Nanobody substitutions at the surface of a bacterial polyketide cyclase

Target, a bacterial polyketide cyclase: MKRIGLLLIMVSVSMLQASETKVENVLNGYMNAWAEHNISKIDSYYNQNVIWYDLPSDTTTKGKKEVTKAITDAFMAYVPDMYWVKTGDVFVSGNTITYEWTYGGTFSGLWGKTKITNKKFSIKGISTTTVDENGKIIAQKDYYDLYGFQTQLGL

Starting nanobody (VHH), the binder: QVQLQESGGGLVQAGGSLRLSCAASGSISNIAFMGWYRQAPGKQRELVAAIMSNGDIVYANSVKGRFTISRDNAANTVYLQMNSLKPEDTAVYYCNVQERKSTTYRESYWGQGTQVTVSS

Numbering runs sequentially along each chain, not by an antibody scheme. All structures and changes in binding were predicted by a computational model that assessed the interfaces, and none was measured.

The site spanned helices, strands and loops. The binder's CDR2 lay against the strands, at target Y83 and K120, while CDR3 met a helix end and its adjoining loop at target A35, E36 and H37, reaching across to M76 and P80. In the framework, Q44 touched target N25, L47 touched target V85, and N61 touched target T87 and G88. Each step modified the reference, meaning the best design so far, and was compared with it.

1. R100->F/R106->I ranked worse than the starting design. In CDR3, R100 had rested on target P80, and R106 had hydrogen-bonded to target H37 and the backbones of A35 and E36. Isoleucine has no polar side-chain group, which may have disrupted that network. However, the variant could not be placed reliably, and either substitution could have been responsible.

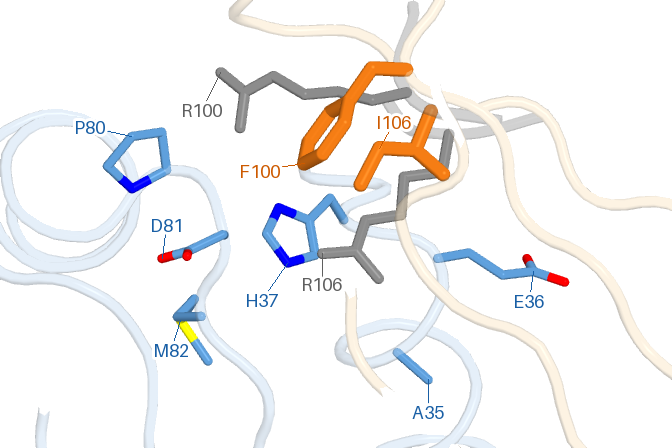
R106->I and R100->F overlaid on the earlier pose near target A35, E36, H37 and P80, with old side chains gray, new ones orange and target residues blue. Each close-up shows one of several predicted models, with close polar atoms joined by dashes; the text counts only contacts that most of the models share.

2. M52->F/Y105->L ranked about level with the reference, which was kept. In CDR2, phenylalanine lay against target Y83 as methionine had, suggesting that either nonpolar side chain suited that ring. In CDR3, position 105 lost its backbone hydrogen bond to target H37, while nearby binder W110 gained a bond to target E36, perhaps in compensation.

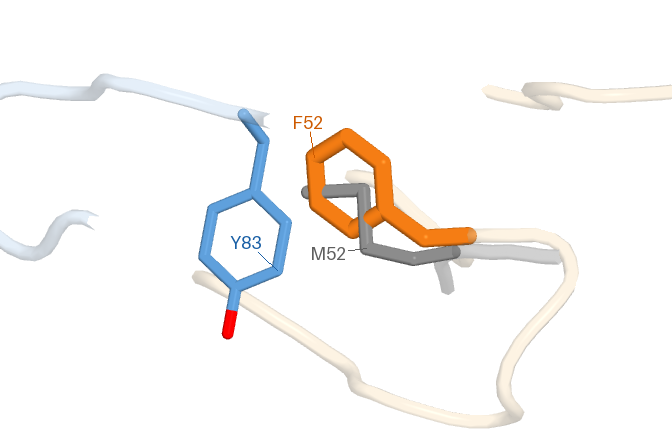
M52->F beside target Y83.

3. With T103->R/R106->K/S108->N, the design ranked far worse and had no dependable pose. These CDR3 positions had supplied T103's contact with target M76, R106's network around target H37, and S108's hydrogen bond to target E36. Lysine keeps arginine's charge but lacks its flat, branched hydrogen-bonding group, so charge alone may not have sufficed, although the other substitutions confounded the comparison.

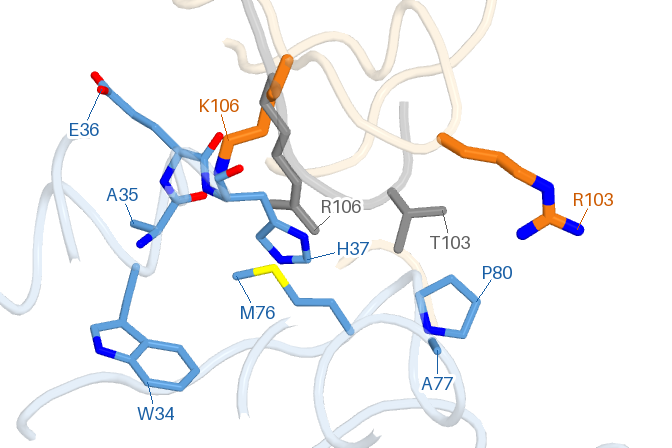
R106->K and T103->R overlaid on the earlier pose near target E36, H37 and M76.

4. M34->V/R100->L left the ranking essentially unchanged and was not adopted. Position 34, in CDR1, made no lasting contact with the target in either form. Leucine at 100 took over arginine's contact with target P80, which suggested that the proline ring needed a hydrocarbon neighbor more than a positive charge.

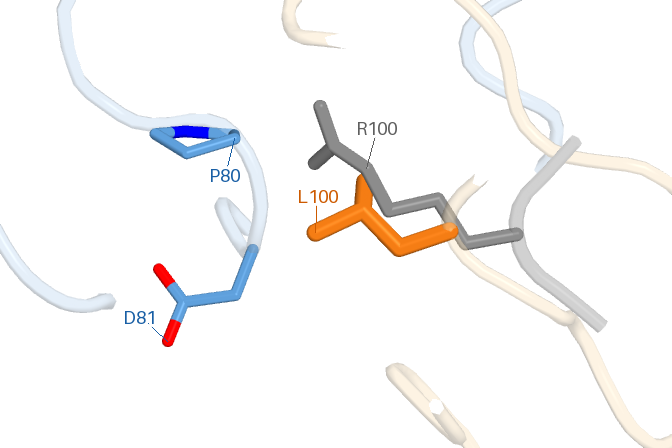
R100->L beside target P80 and D81.

5. N54->G/D56->H/T103->V ranked worse. In CDR2, N54 had made a backbone hydrogen bond to target K120, while D56 had formed a salt bridge with that lysine and a hydrogen bond with target Y83. Glycine may have loosened the loop, histidine removed the negative charge, and valine removed a hydroxyl near target M76. The pose was too uncertain to tell these effects apart.

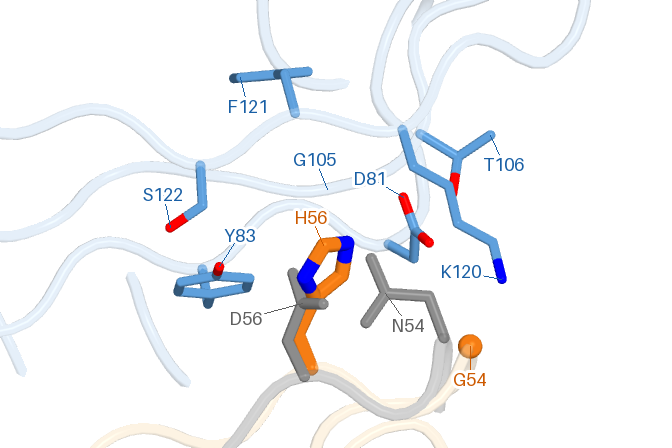
D56->H and N54->G near target Y83, K120 and F121.

6. The pair M52->E/T103->S ranked far worse, and the model found no convincing placement. Glutamate put a charge where methionine had covered target Y83, and stripping water from a carboxylate beside an aromatic ring is generally costly. Serine also offered target M76 less surface than threonine had, so both may have contributed.

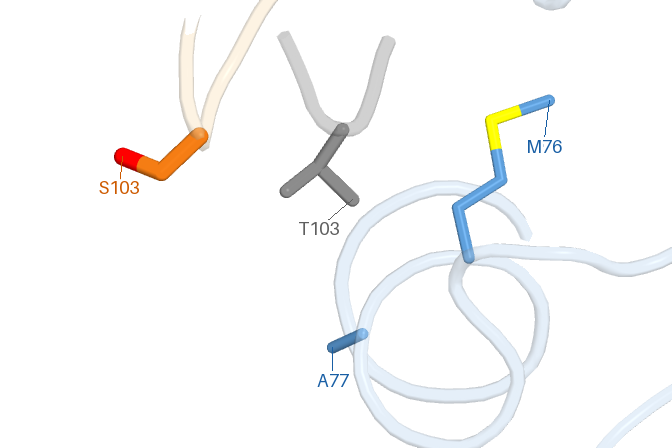
T103->S overlaid on the earlier pose near target M76 and A77.

7. N54->Q/D56->Y also ranked far worse. Both substitutions enlarged CDR2 side chains facing target K120, and tyrosine could not reproduce aspartate's salt bridge to it. Crowding between target K120 and Y83 was a plausible cause, though there was no trustworthy pose to confirm it.

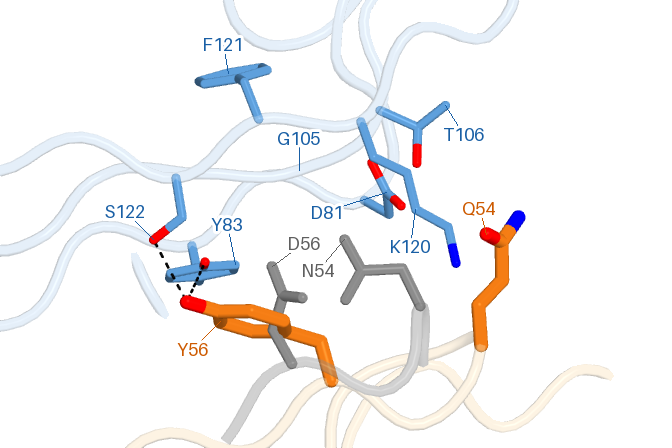
D56->Y and N54->Q near target Y83, G105 and K120.

8. For D56->K/T103->F, the ranking was far worse and the binding geometry unresolved. Lysine reversed the charge that had paired with target K120, presumably turning attraction into repulsion. Phenylalanine meanwhile introduced a bulky ring where the small T103 had met target M76.

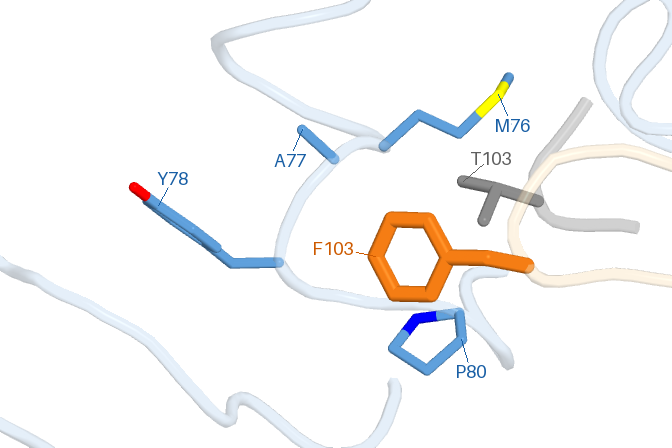
T103->F near target M76, A77, Y78 and P80.

9. T103->G/Y105->L ranked better and became the reference. G103 gave up target M76 and only grazed P80, while L105 lost the backbone bond to target H37. In exchange, binder T104 gained a backbone hydrogen bond to target H37 and a contact with P80, and binder W110 bonded to target E36. Glycine's flexibility may have let CDR3 settle differently. Y105->L had brought no gain in step 2, which pointed toward glycine without isolating it.

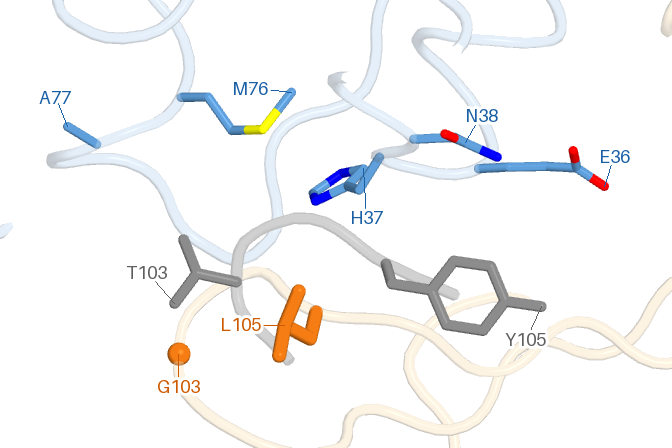
T103->G and Y105->L near target H37, N38 and M76.

10. Against this new reference, T104->F/S108->H ranked far worse. T104 had sat against target M76 and P80 while bonding to H37, and S108 had hydrogen-bonded to target E36. Rings in place of these small hydroxyl side chains may have crowded CDR3 off the surface, but the complex was too uncertain to show it.

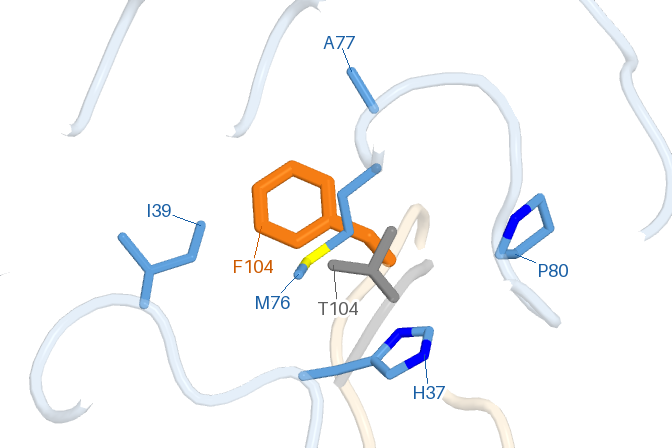
T104->F near target H37, I39, M76 and P80.

11. N54->L/Q98->S/G103->W ranked far worse, with no credible arrangement on the target. Leucine removed a polar amide beside target K120. Serine shortened CDR3's Q98, which had hydrogen-bonded to the backbone of target A35 and touched E36. Tryptophan replaced the flexible glycine near target P80 with the largest side chain. Any of these could have mattered.

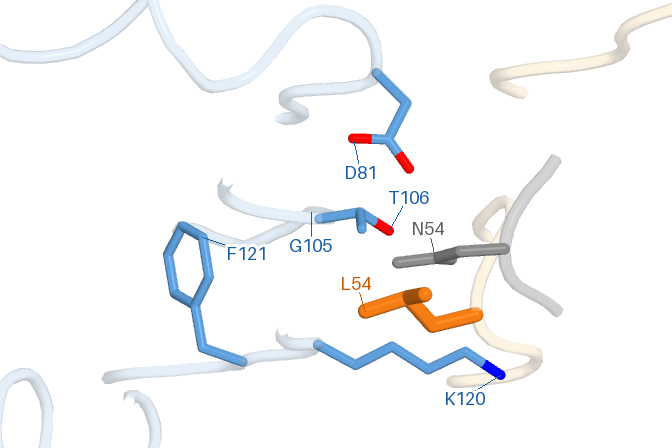
N54->L near target G105, T106 and K120.

12. A far worse ranking followed Y59->W/R106->G. Y59, in CDR2, had only brushed target K86 and T87, whereas R106 had lain along target E36 and H37 and hydrogen-bonded to the latter. Losing the arginine side chain was the readier explanation, but without a reliable pose, the bulkier tryptophan could not be ruled out.

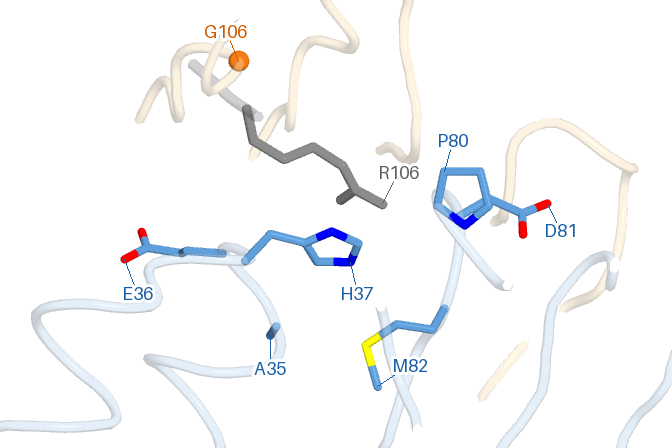
R106->G overlaid on the earlier pose near target A35, E36 and H37.

13. T104->I/S108->D ranked far worse. Isoleucine found nonpolar partners in target I39 and M76, but the backbone bond to target H37 disappeared. Aspartate scarcely reached target E36, to which serine had bonded, and binder Q98, R106 and W110 also lost contacts with that glutamate. Repulsion between the carboxylates may have pushed this part of CDR3 away.

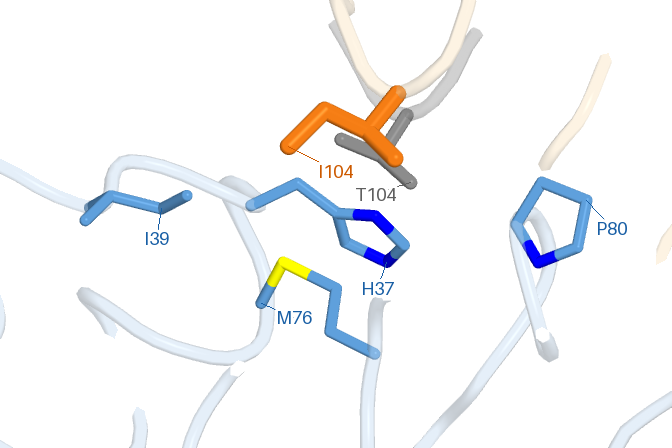
T104->I near target H37, I39, M76 and P80.

14. M52->F/D56->H ranked better, and both substitutions were carried forward. F52 stayed against target Y83. H56 gave up the salt bridge but kept the hydrogen bond to target Y83 and nestled against Y83, K120 and F121, a surface that plausibly suited a compact polar ring. Binder N54 gained a hydrogen bond to target T106, and binder Q44 bonded to target N25 and N28, although binder R45 and V58 lost contacts with target N32 and V85, respectively. Both substitutions had appeared earlier without benefit, so their context evidently mattered.

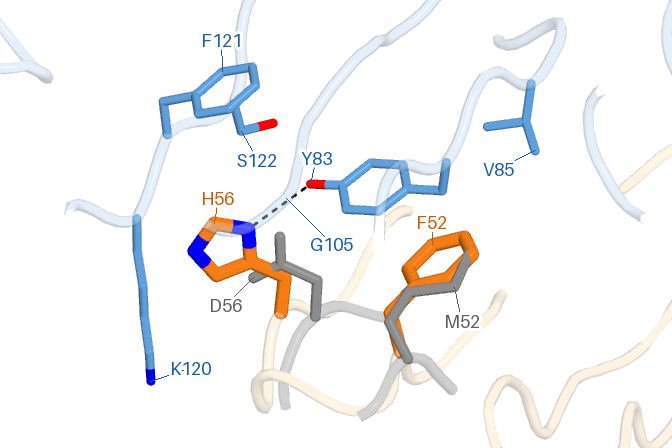
D56->H and M52->F near target Y83, V85, K120 and F121.

15. H56->L/R106->W ranked far worse and could not be positioned with confidence. Leucine could not supply histidine's hydrogen bond to target Y83. In this reference, R106 had bonded to target H37 and the backbones of A35, E36 and M82, a network that a rigid indole seemed unlikely to preserve.

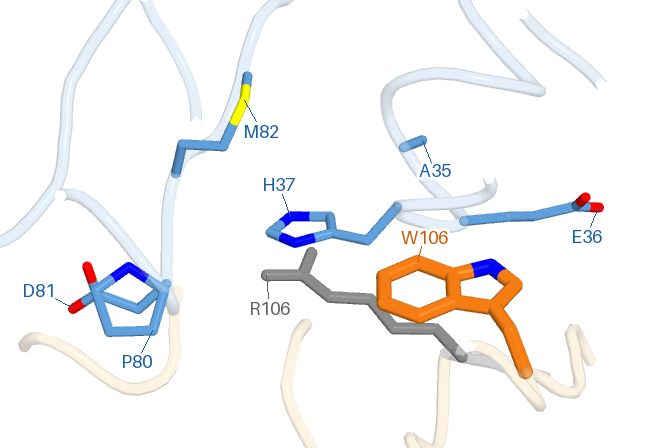
R106->W overlaid on the earlier pose near target A35, E36, H37 and M82.

16. The combination N54->Q/H56->D/L105->K ranked worse. Aspartate restored the salt bridge with target K120 but lost the contact with F121. Glutamine kept the backbone bond to target K120 but lacked asparagine's bonds to target G105 and T106, perhaps because it was too long. Lysine did not maintain the contact that L105 had by then formed with target N38.

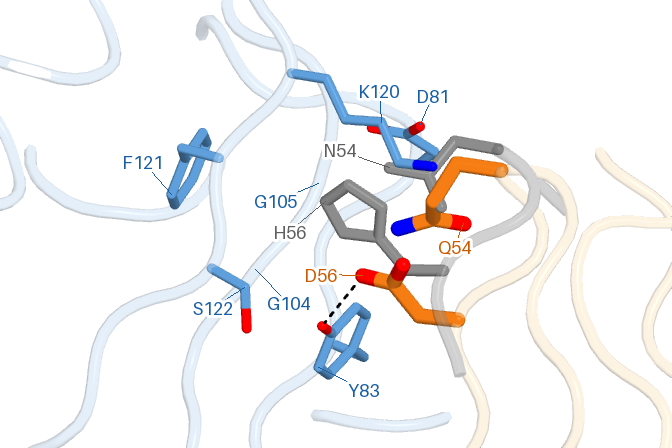
N54->Q and H56->D near target Y83, G105, K120 and F121.

17. I31->Y/Q98->L/S108->T ranked better and replaced the reference. Q98 had been only marginally in touch with target A35, whereas leucine sat against its methyl group. S108 had no longer held a consistent contact, whereas threonine hydrogen-bonded to target N32 and E36, its branching possibly steadying the hydroxyl. Position 31, in CDR1, had no regular target partner before or after, so contacts did not explain any part it played.

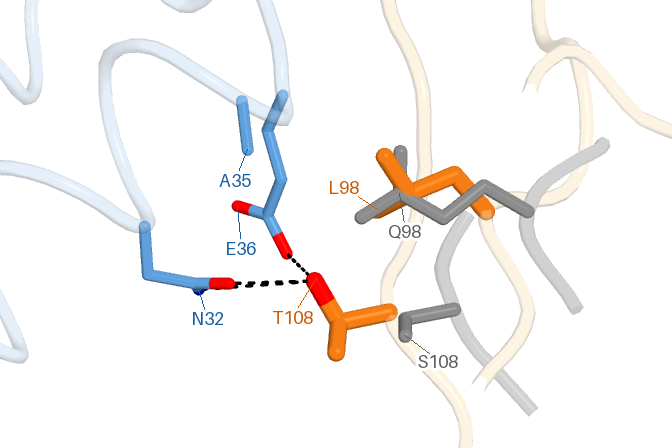
S108->T and Q98->L near target N32, A35 and E36.

18. F52->M/Y59->R/L105->S ranked far worse and gave no well-defined complex. Methionine had been tolerated against target Y83 in earlier references, so its return seemed an incomplete explanation. Arginine added a charge near target T87, and serine removed most of the side chain that had touched target N38. The cause remained open.

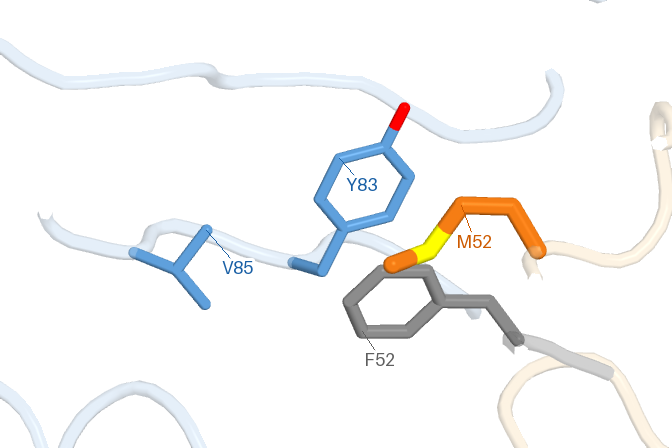
F52->M beside target Y83 and V85.

The best design overall came from step 17 and carried I31->Y/M52->F/D56->H/Q98->L/T103->G/Y105->L/S108->T. It ranked far better than the start, and its interface was predicted with confidence.

Final nanobody: QVQLQESGGGLVQAGGSLRLSCAASGSISNYAFMGWYRQAPGKQRELVAAIFSNGHIVYANSVKGRFTISRDNAANTVYLQMNSLKPEDTAVYYCNVLERKSGTLRETYWGQGTQVTVSS

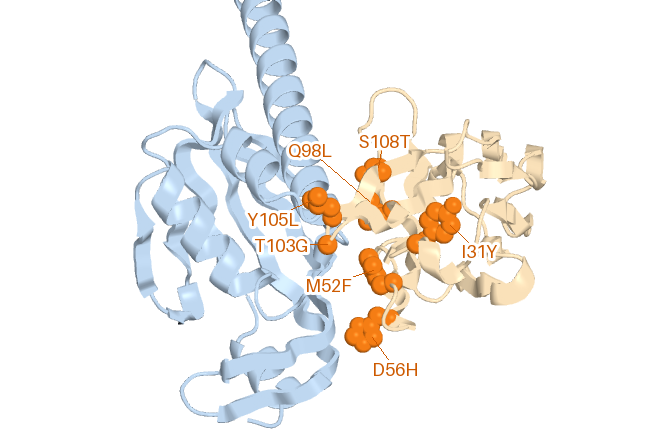
The whole final complex, with the target pale blue, the binder pale orange and side chains that differ from the start as orange spheres.

On the target's strands, the predictions favored a CDR2 built around target Y83 and K120. That meant phenylalanine or methionine at binder position 52, a short amide at 54 to bond with target G105 and T106, and a compact hydrogen-bonding residue at 56, with histidine doing best alongside F52 and N54. Binder V58 and framework Q44, L47 and N61 extended the interface but were never varied.

Around target A35, E36 and H37, the predictions favored keeping arginine at binder position 106, since every variant lacking it ranked worse. The preferred CDR3 also had a small, neutral hydroxyl side chain at 108, leucines at 98 and 105, glycine at 103 and threonine at 104.

The changes to avoid were negative charge at binder positions 52 or 108, lysine, tyrosine or leucine at 56, bulky rings at 103, 104 or 108, and replacement of N54 or R106. Because substitutions always came in groups, these preferences remained inferences about predicted binding.